Designing a minibinder for an Agromyces DUF4304 protein

How can a small protein grip a surface where positively charged arginines lie among aromatic and aliphatic side chains? Covering nonpolar groups sheds water favorably, but covering charged ones has a cost unless they find new partners. This is the problem posed by a site on a DUF4304 domain-containing protein from Agromyces, whose sequence here may represent one domain. All structures and binding outcomes below are computed rather than measured.

Target sequence: MVTRRDPVQATFDEFGAKLGLEKRARTWYRRSPGMVGILNLQKSQWGAQYYVNVAFWFTALGAEEFPNEREAHVRSRLDAVLGQADAAELTALLDLDAPIREADRVTELLRVLGGELAPLFEKFTSVAAFRSPAGRELLMRALVRREAQPLVLADA

Starting binder, 63 residues: PNLHLVSRLKDLVEGHEEYAFTRESLNYFLGKAQAQDPSRYNEEQQAIIAAAKAIDRRKLREM

Structure prediction before any mutation:
Amino acid sequence: MVTRRDPVQATFDEFGAKLGLEKRARTWYRRSPGMVGILNLQKSQWGAQYYVNVAFWFTALGAEEFPNEREAHVRSRLDAVLGQADAAELTALLDLDAPIREADRVTELLRVLGGELAPLFEKFTSVAAFRSPAGRELLMRALVRREAQPLVLADA
Amino acid sequence: PNLHLVSRLKDLVEGHEEYAFTRESLNYFLGKAQAQDPSRYNEEQQAIIAAAKAIDRRKLREM
């Protein structure tokens, strides 16, 4: 159980509010007609650290209003879309035991979320976006549900 | 240790029948998890990596 208010949880609450995302527990949702974008802050089962899940629910495949991240059609991680150095930095920022000043942690997490995560939600608003080169690259580093495969592989 | 990678491998081990592109995903996550010194993973984490490798080998045989 994560105690309230650790700096990571607080930062994600601030980010979600600034983007106008709808929150359910540790999950934030961005709606578009064809896609539900899902941001989920997952607590590690092995340590005092978090994982940032970024997932997409295809509305053509189901009418869930607030889909569980685990059930999403494309399940990725924020670190998977970053370069090696940036992914290492993100991992440290998400580790509550890392020796990072709280103000620096907050500032850098907001920078990464705004600069890297928000554009993913803006780019992937339709199944067709996943057929682009950038979409195909993301799918190679994600968990893709079998029922979504025909949609993301469809030839135009 | 790269615990987020092992956590993702656990998801694949538990749900691999529900996912497409499993060999591609396993190759990506196994490669990155194994780049770290294996002594940094505890027994449970090492068992997850081993299970993911076994699934990868089985998927190859099915091609």

The binder has three helices. The first lies along the target's Tyr51, Arg75 and Arg77, the following loop pairs with the backbone of target Val144 and Arg146, the second helix meets target Met140 and Arg141, and the third touches target Trp46. Each variant is made from, and compared with, the best design so far, called the parent.

1. Imagine a binder that differs from the starting design only by F29E. How would its affinity compare? Result: Predicted affinity is much lower. Phe29, in the binder's second helix, rests against target Arg141. Glutamate might seem a natural partner for arginine, but no reliable bound structure emerges. The broad ring probably provides packing that a carboxylate cannot.

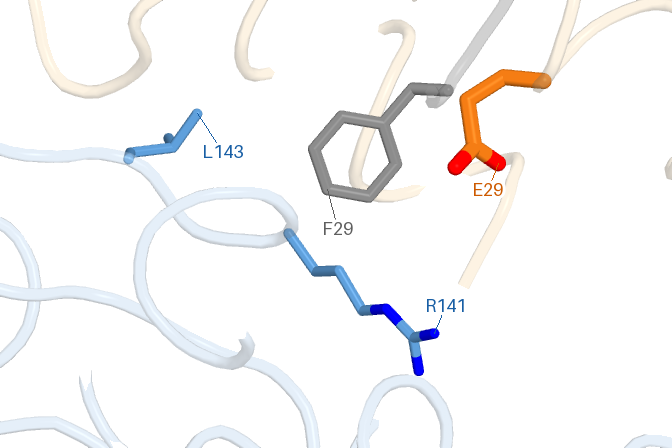
F29E is overlaid on the parent's pose near target Arg141 and Leu143, with the old side chain gray, the new one orange and target residues blue. Throughout, dashed lines are the polar contacts of just the one model drawn; the text goes by what most predictions agree on, which may be fewer bonds.

2. Is L3I/K10L a good or bad idea for binding? Result: Predicted binding drops sharply. In the parent's first helix, Leu3 nestles against target Trp46, Gln49 and Tyr51, while Lys10 hydrogen-bonds to target Gln45. Isoleucine branches closer to the backbone, and leucine cannot make lysine's hydrogen bond. Either could matter, and the variant's placement is too uncertain to tell.

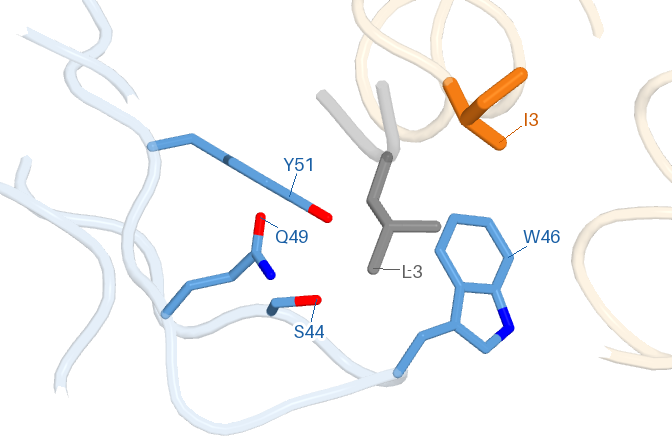
L3I is overlaid on the parent's pose beside target Trp46, Gln49 and Tyr51.

3. What would you expect from L3K/Y28F? Result: Expect much weaker binding. Binder Lys3 still touches target Trp46 and hydrogen-bonds to its backbone, but loses leucine's contacts with target Gln49 and Tyr51. Binder Phe28 lies against target Arg141 as tyrosine did. A charge in the aromatic patch is a plausible culprit, although the mutations are not separated.

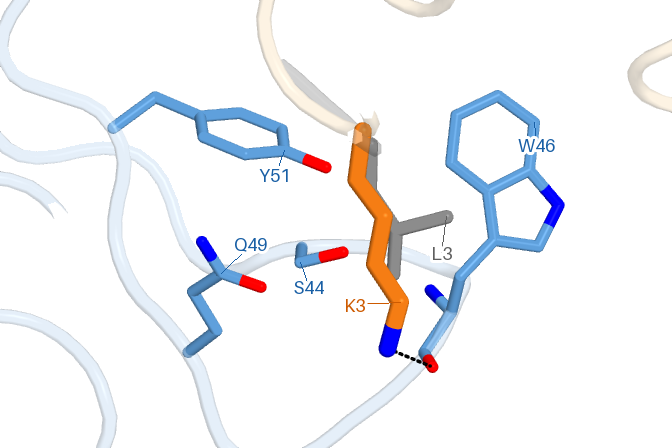
L3K is shown with target Trp46, Gln49 and Tyr51.

4. How would affinity compare with Q45L as the only mutation? Result: It is predicted to be far lower, with no dependable docking arrangement. The binder's Gln45, in the third helix, leans on target Trp46. Leucine would ordinarily suit a tryptophan neighbor, so this contact does not explain the loss.

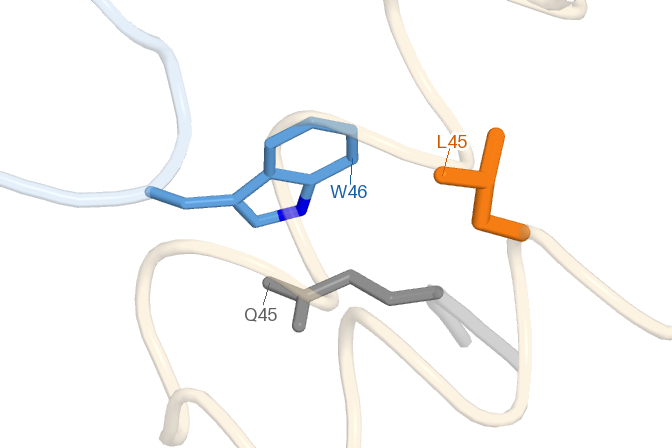
Q45L is overlaid on the parent's pose beside target Trp46.

5. Does E24A help or hurt? Result: Predicted affinity rises, and this variant becomes the parent. Glu24, in the binder's second helix, packed against target Met140, whereas alanine only grazes it. Removing a charge from beside a nonpolar side chain may be the benefit. Contacts also shift elsewhere: binder Arg8 gains a hydrogen bond to the backbone of target Arg141, and binder Asp11 trades a salt bridge with target Arg75 for one with Arg77.

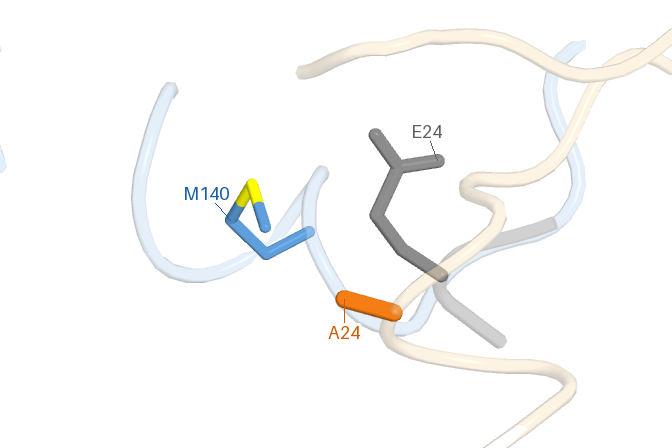
E24A is shown beside target Met140, with the two binders superimposed.

6. What should happen if R8F/E18D is applied? Result: Expect far weaker binding. Arg8, in the binder's first helix, hydrogen-bonds to the backbone of target Arg75 and Arg141 and packs against Ser76, Arg77 and Leu143. Phenylalanine keeps the packing but not the bonds. Binder Asp18 preserves glutamate's backbone link to target Arg146 and forms a salt bridge with target Arg145, yet the pair still fares poorly.

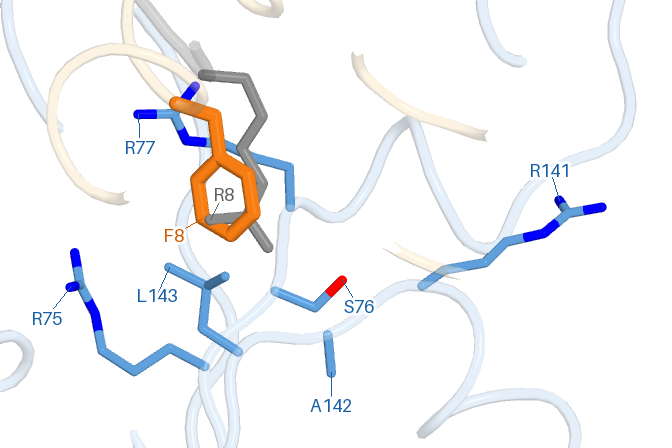
R8F is shown among target Arg75, Ser76, Arg77, Arg141 and Leu143.

7. Imagine the parent with R8F alone. How would its affinity compare? Result: Predicted affinity is much lower, so the previous drop does not require E18D. The ring removes a positive charge from beside target Arg77, but sacrifices arginine's hydrogen bonds. Binder Lys10, Tyr19 and Thr22 also lose hydrogen bonds to the target. In this background, the ring's packing apparently fails to compensate.

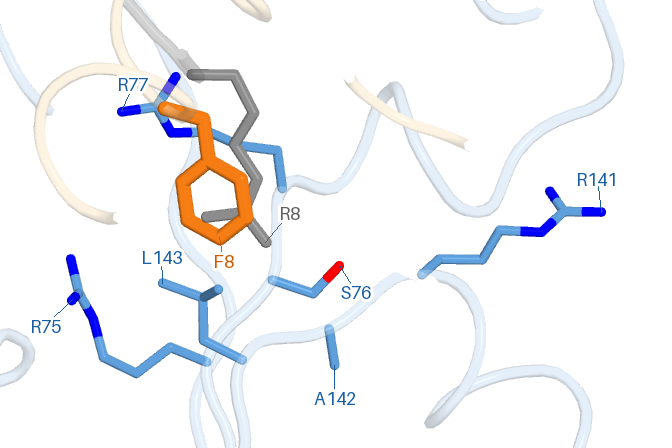
R8F is shown with target Arg75, Arg77, Arg141 and Leu143.

8. Is F21N a good or bad idea? Result: Modelled binding falls steeply, and the binder has no convincing placement. Phe21, in the binder's loop, rests on target Leu143 in the parent. A small polar amide probably makes a poor cover for that hydrophobic side chain.

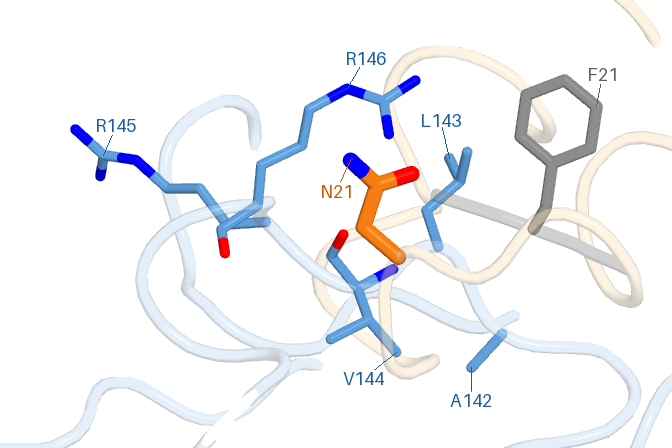
F21N is overlaid on the parent's pose near target Leu143, Val144 and Arg145.

9. What would you expect from R8F/D11E? Result: Expect much weaker binding. Binder Phe8 again packs without arginine's hydrogen bonds. Lengthening the acid at binder position 11 keeps the salt bridge to target Arg70 and switches the other from Arg77 to Arg75. This rearrangement does not offset the predicted cost of R8F.

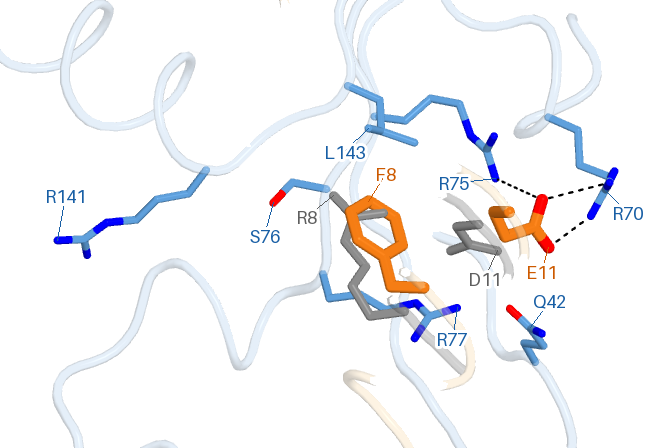
R8F/D11E is shown with target Arg70, Arg75, Arg77 and Leu143.

10. How would a binder carrying R8F/D56L compare? Result: Predicted affinity is higher, and this variant becomes the parent, keeping E24A. Binder Phe8 now packs against target Arg75 as well as Ser76, Arg77 and Leu143. Binder His4 gains contacts with target Val52 and Asn53, and binder Leu3 with target Tyr51. Comparison with variant 7 shows that D56L makes the difference when Phe8 is present. Yet position 56, in the binder's third helix, has no persistent target contact before or after. Leucine favors helices more than aspartate does and may steady the fold, but that is an inference, and D56L is not tested alone.

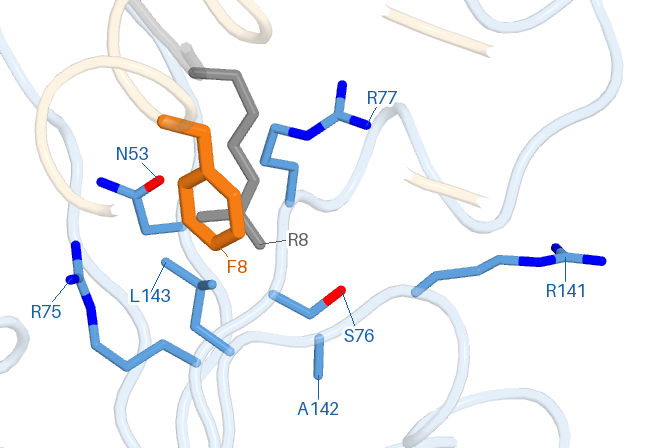
R8F is shown with target Asn53, Arg75, Ser76, Arg77 and Leu143.

11. Does Y28D/Q45W help or hurt? Result: Predicted binding drops. Binder Tyr28 hydrogen-bonds to target Arg77 and lies across Met140 and Arg141, while the short aspartate loses that bond and scarcely reaches the latter two. Binder Trp45 retains glutamine's contact with target Trp46. Lost packing at position 28 is a reasonable explanation, but Q45W may contribute.

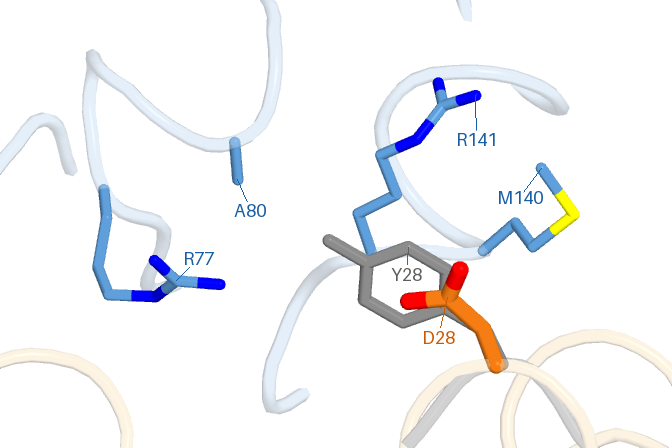
Y28D is shown near target Arg77, Met140 and Arg141.

12. What should happen if H4S is applied? Result: Expect roughly unchanged binding, so the parent stays. His4, in the binder's first helix, touches target Tyr51, Val52, Arg77 and Asp79 and hydrogen-bonds to Asn53 and Asp79. Serine covers less surface but keeps the Tyr51 contact and bonds to Arg77 and Asp79. A small polar group seems sufficient.

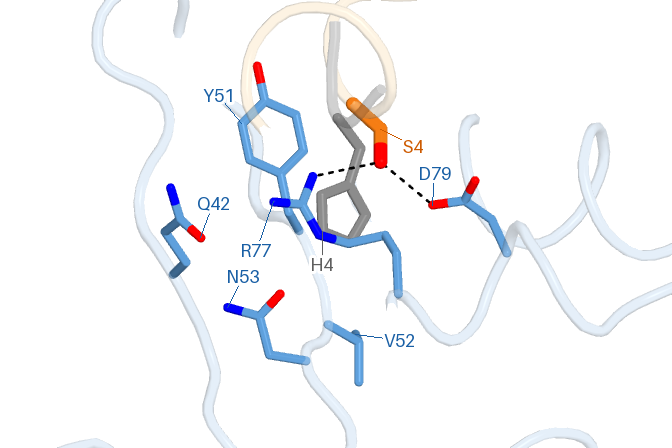
H4S is shown with target Tyr51, Asn53, Arg77 and Asp79.

13. Imagine the parent with E17A/Y19L. How would its affinity compare? Result: Predicted affinity is comparable, and neither mutation is kept. Binder position 17 bonds to target Arg146 through its backbone, which alanine preserves. In the binder's loop, Leu19 gives up tyrosine's hydrogen bond to target Arg75 and its packing on Val144 and Arg145. It still covers target Leu143 and adds a backbone bond to Arg146, which may be enough.

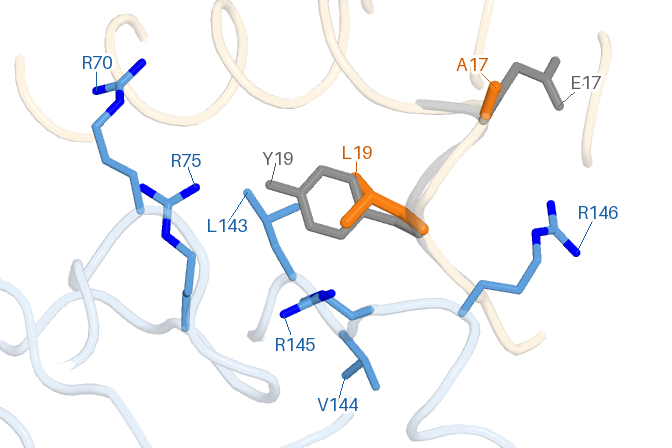
E17A/Y19L is shown with target Arg75, Leu143, Arg145 and Arg146.

14. Is H4S/S7Q a good or bad idea? Result: Neither, as predicted binding holds steady and the parent stays. Binder Ser4 behaves as in variant 12. Binder Gln7 exchanges serine's hydrogen bond to target Gln42 for one to the backbone of target Gln45, and packs against target Gln45, Trp46 and Tyr51. These extra contacts bring no evident gain.

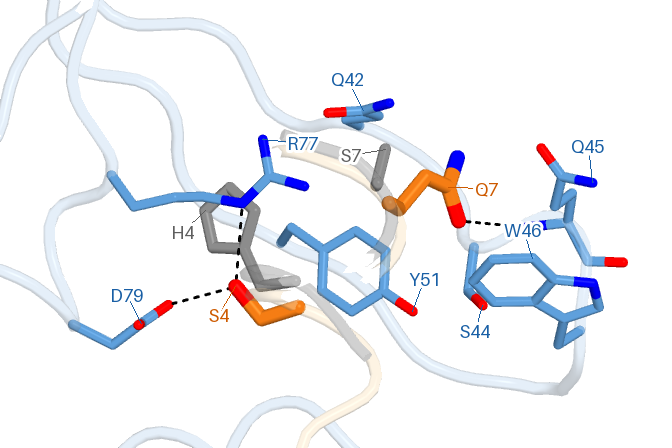
H4S/S7Q is shown with target Gln42, Gln45, Trp46, Tyr51 and Asp79.

15. What would you expect from F21H/F29T? Result: Expect far weaker binding, with no trustworthy bound structure. Both binder phenylalanines touch target Leu143 in the parent, and Phe29 also meets target Arg141 and Ala142. Smaller, more polar replacements probably dismantle this hydrophobic cluster. Their separate effects are unknown, but the outcome agrees with variants 1 and 8.

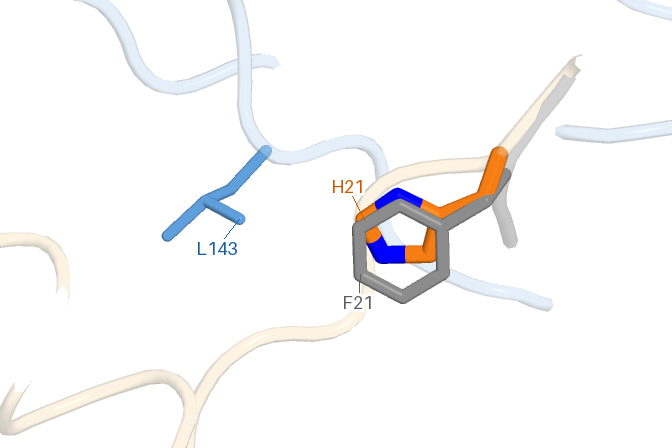
F21H is overlaid on the parent's pose beside target Leu143.

16. How would a binder carrying A20Q/Y28E compare? Result: Predicted affinity is about the same, so the parent stays. Binder Gln20 keeps the loop's backbone bond to target Val144, adding a hydrogen bond to Arg146 and packing against Arg146 and Leu153. Binder Glu28 loses tyrosine's bond to target Arg77, but still packs on Met140 and Arg141 and forms a salt bridge with the latter. Set beside variant 11, this suggests that reach matters at position 28, although both variants carry a second mutation.

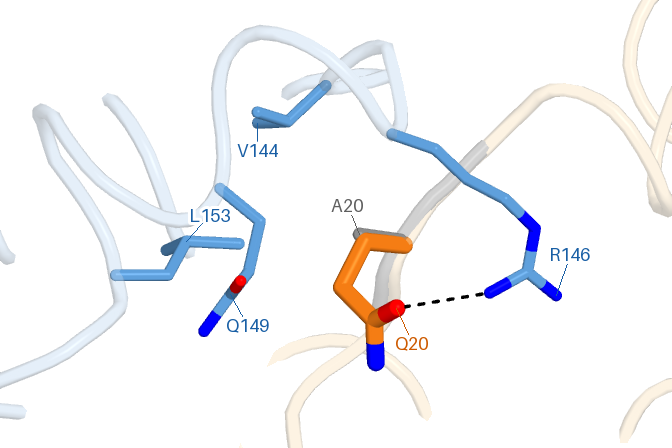
A20Q is shown with target Val144, Arg146, Gln149 and Leu153.

17. Does L3M/A24F help or hurt? Result: Modelled binding holds steady, and neither mutation is kept. Binder Met3 lies against target Trp46 and Tyr51 as leucine does, and binder Phe24 contacts target Met140 as alanine does. Room for a ring suggests that E24A helped by removing charge more than bulk.

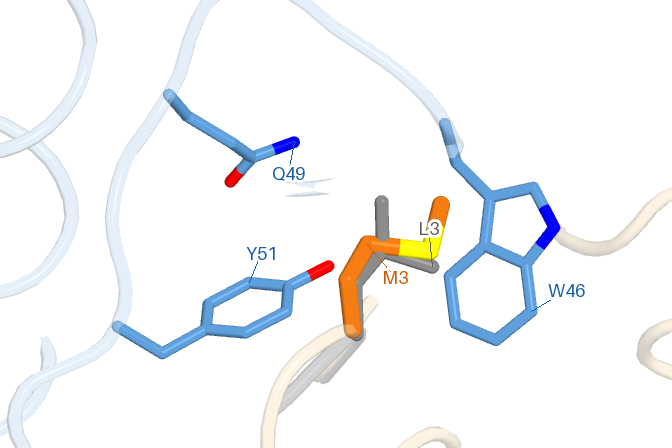
L3M is shown with target Trp46, Gln49 and Tyr51.

18. What should happen if D11G is applied? Result: Expect roughly unchanged binding, leaving the parent in place. Asp11, in the binder's first helix, forms salt bridges with target Arg70 and Arg75, while glycine makes no lasting contact. The bridges may barely repay the cost of drawing their charges out of water.

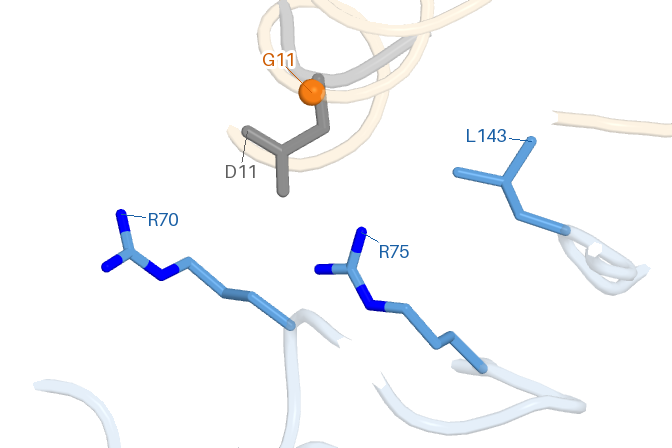
D11G is shown near target Arg70, Arg75 and Leu143.

The best design overall is variant 10, carrying R8F/E24A/D56L. It is predicted to bind far better than the starting design, with a confidently modelled interface.

Final binder: PNLHLVSFLKDLVEGHEEYAFTRASLNYFLGKAQAQDPSRYNEEQQAIIAAAKAILRRKLREM

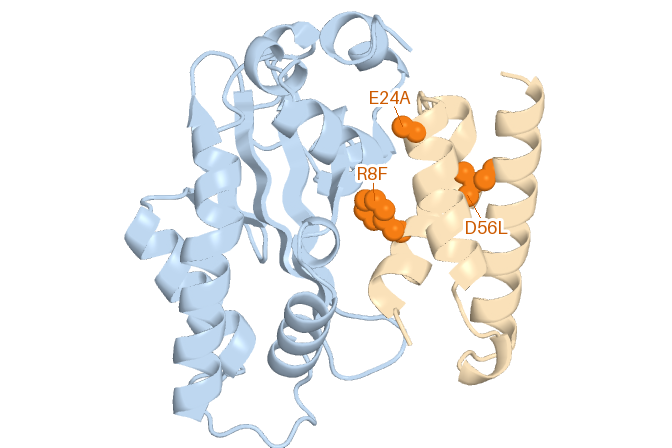
The whole final complex shows the target in pale blue, the binder in pale orange and the side chains that differ from the start as orange spheres.

What does this target want from a binder? The predictions favor hydrophobic cover for target Leu143, especially from binder Phe21 and Phe29, with the latter also lying against target Arg141. Binder Phe8 joins this cluster, but is favored only alongside Leu56, which lies outside the interface. At target Trp46 and Tyr51, they favor leucine or methionine at binder position 3, with binder Gln45 retained beside the tryptophan. Near target Met140, they favor a nonpolar residue at binder position 24 and a side chain at 28 long enough to reach across to target Arg141.

The final design also keeps backbone hydrogen bonds from binder positions 17, 18 and 20 to target Val144 and Arg146. Binder positions 4, 7, 11, 17, 19 and 20 tolerate at least one substitution with little predicted change. The predictions argue against polar replacements for binder Phe21 or Phe29, leucine at binder position 45 and, less certainly, lysine at 3 or aspartate at 28. Despite the target's many arginines, they give little reason to trade packing for salt bridges.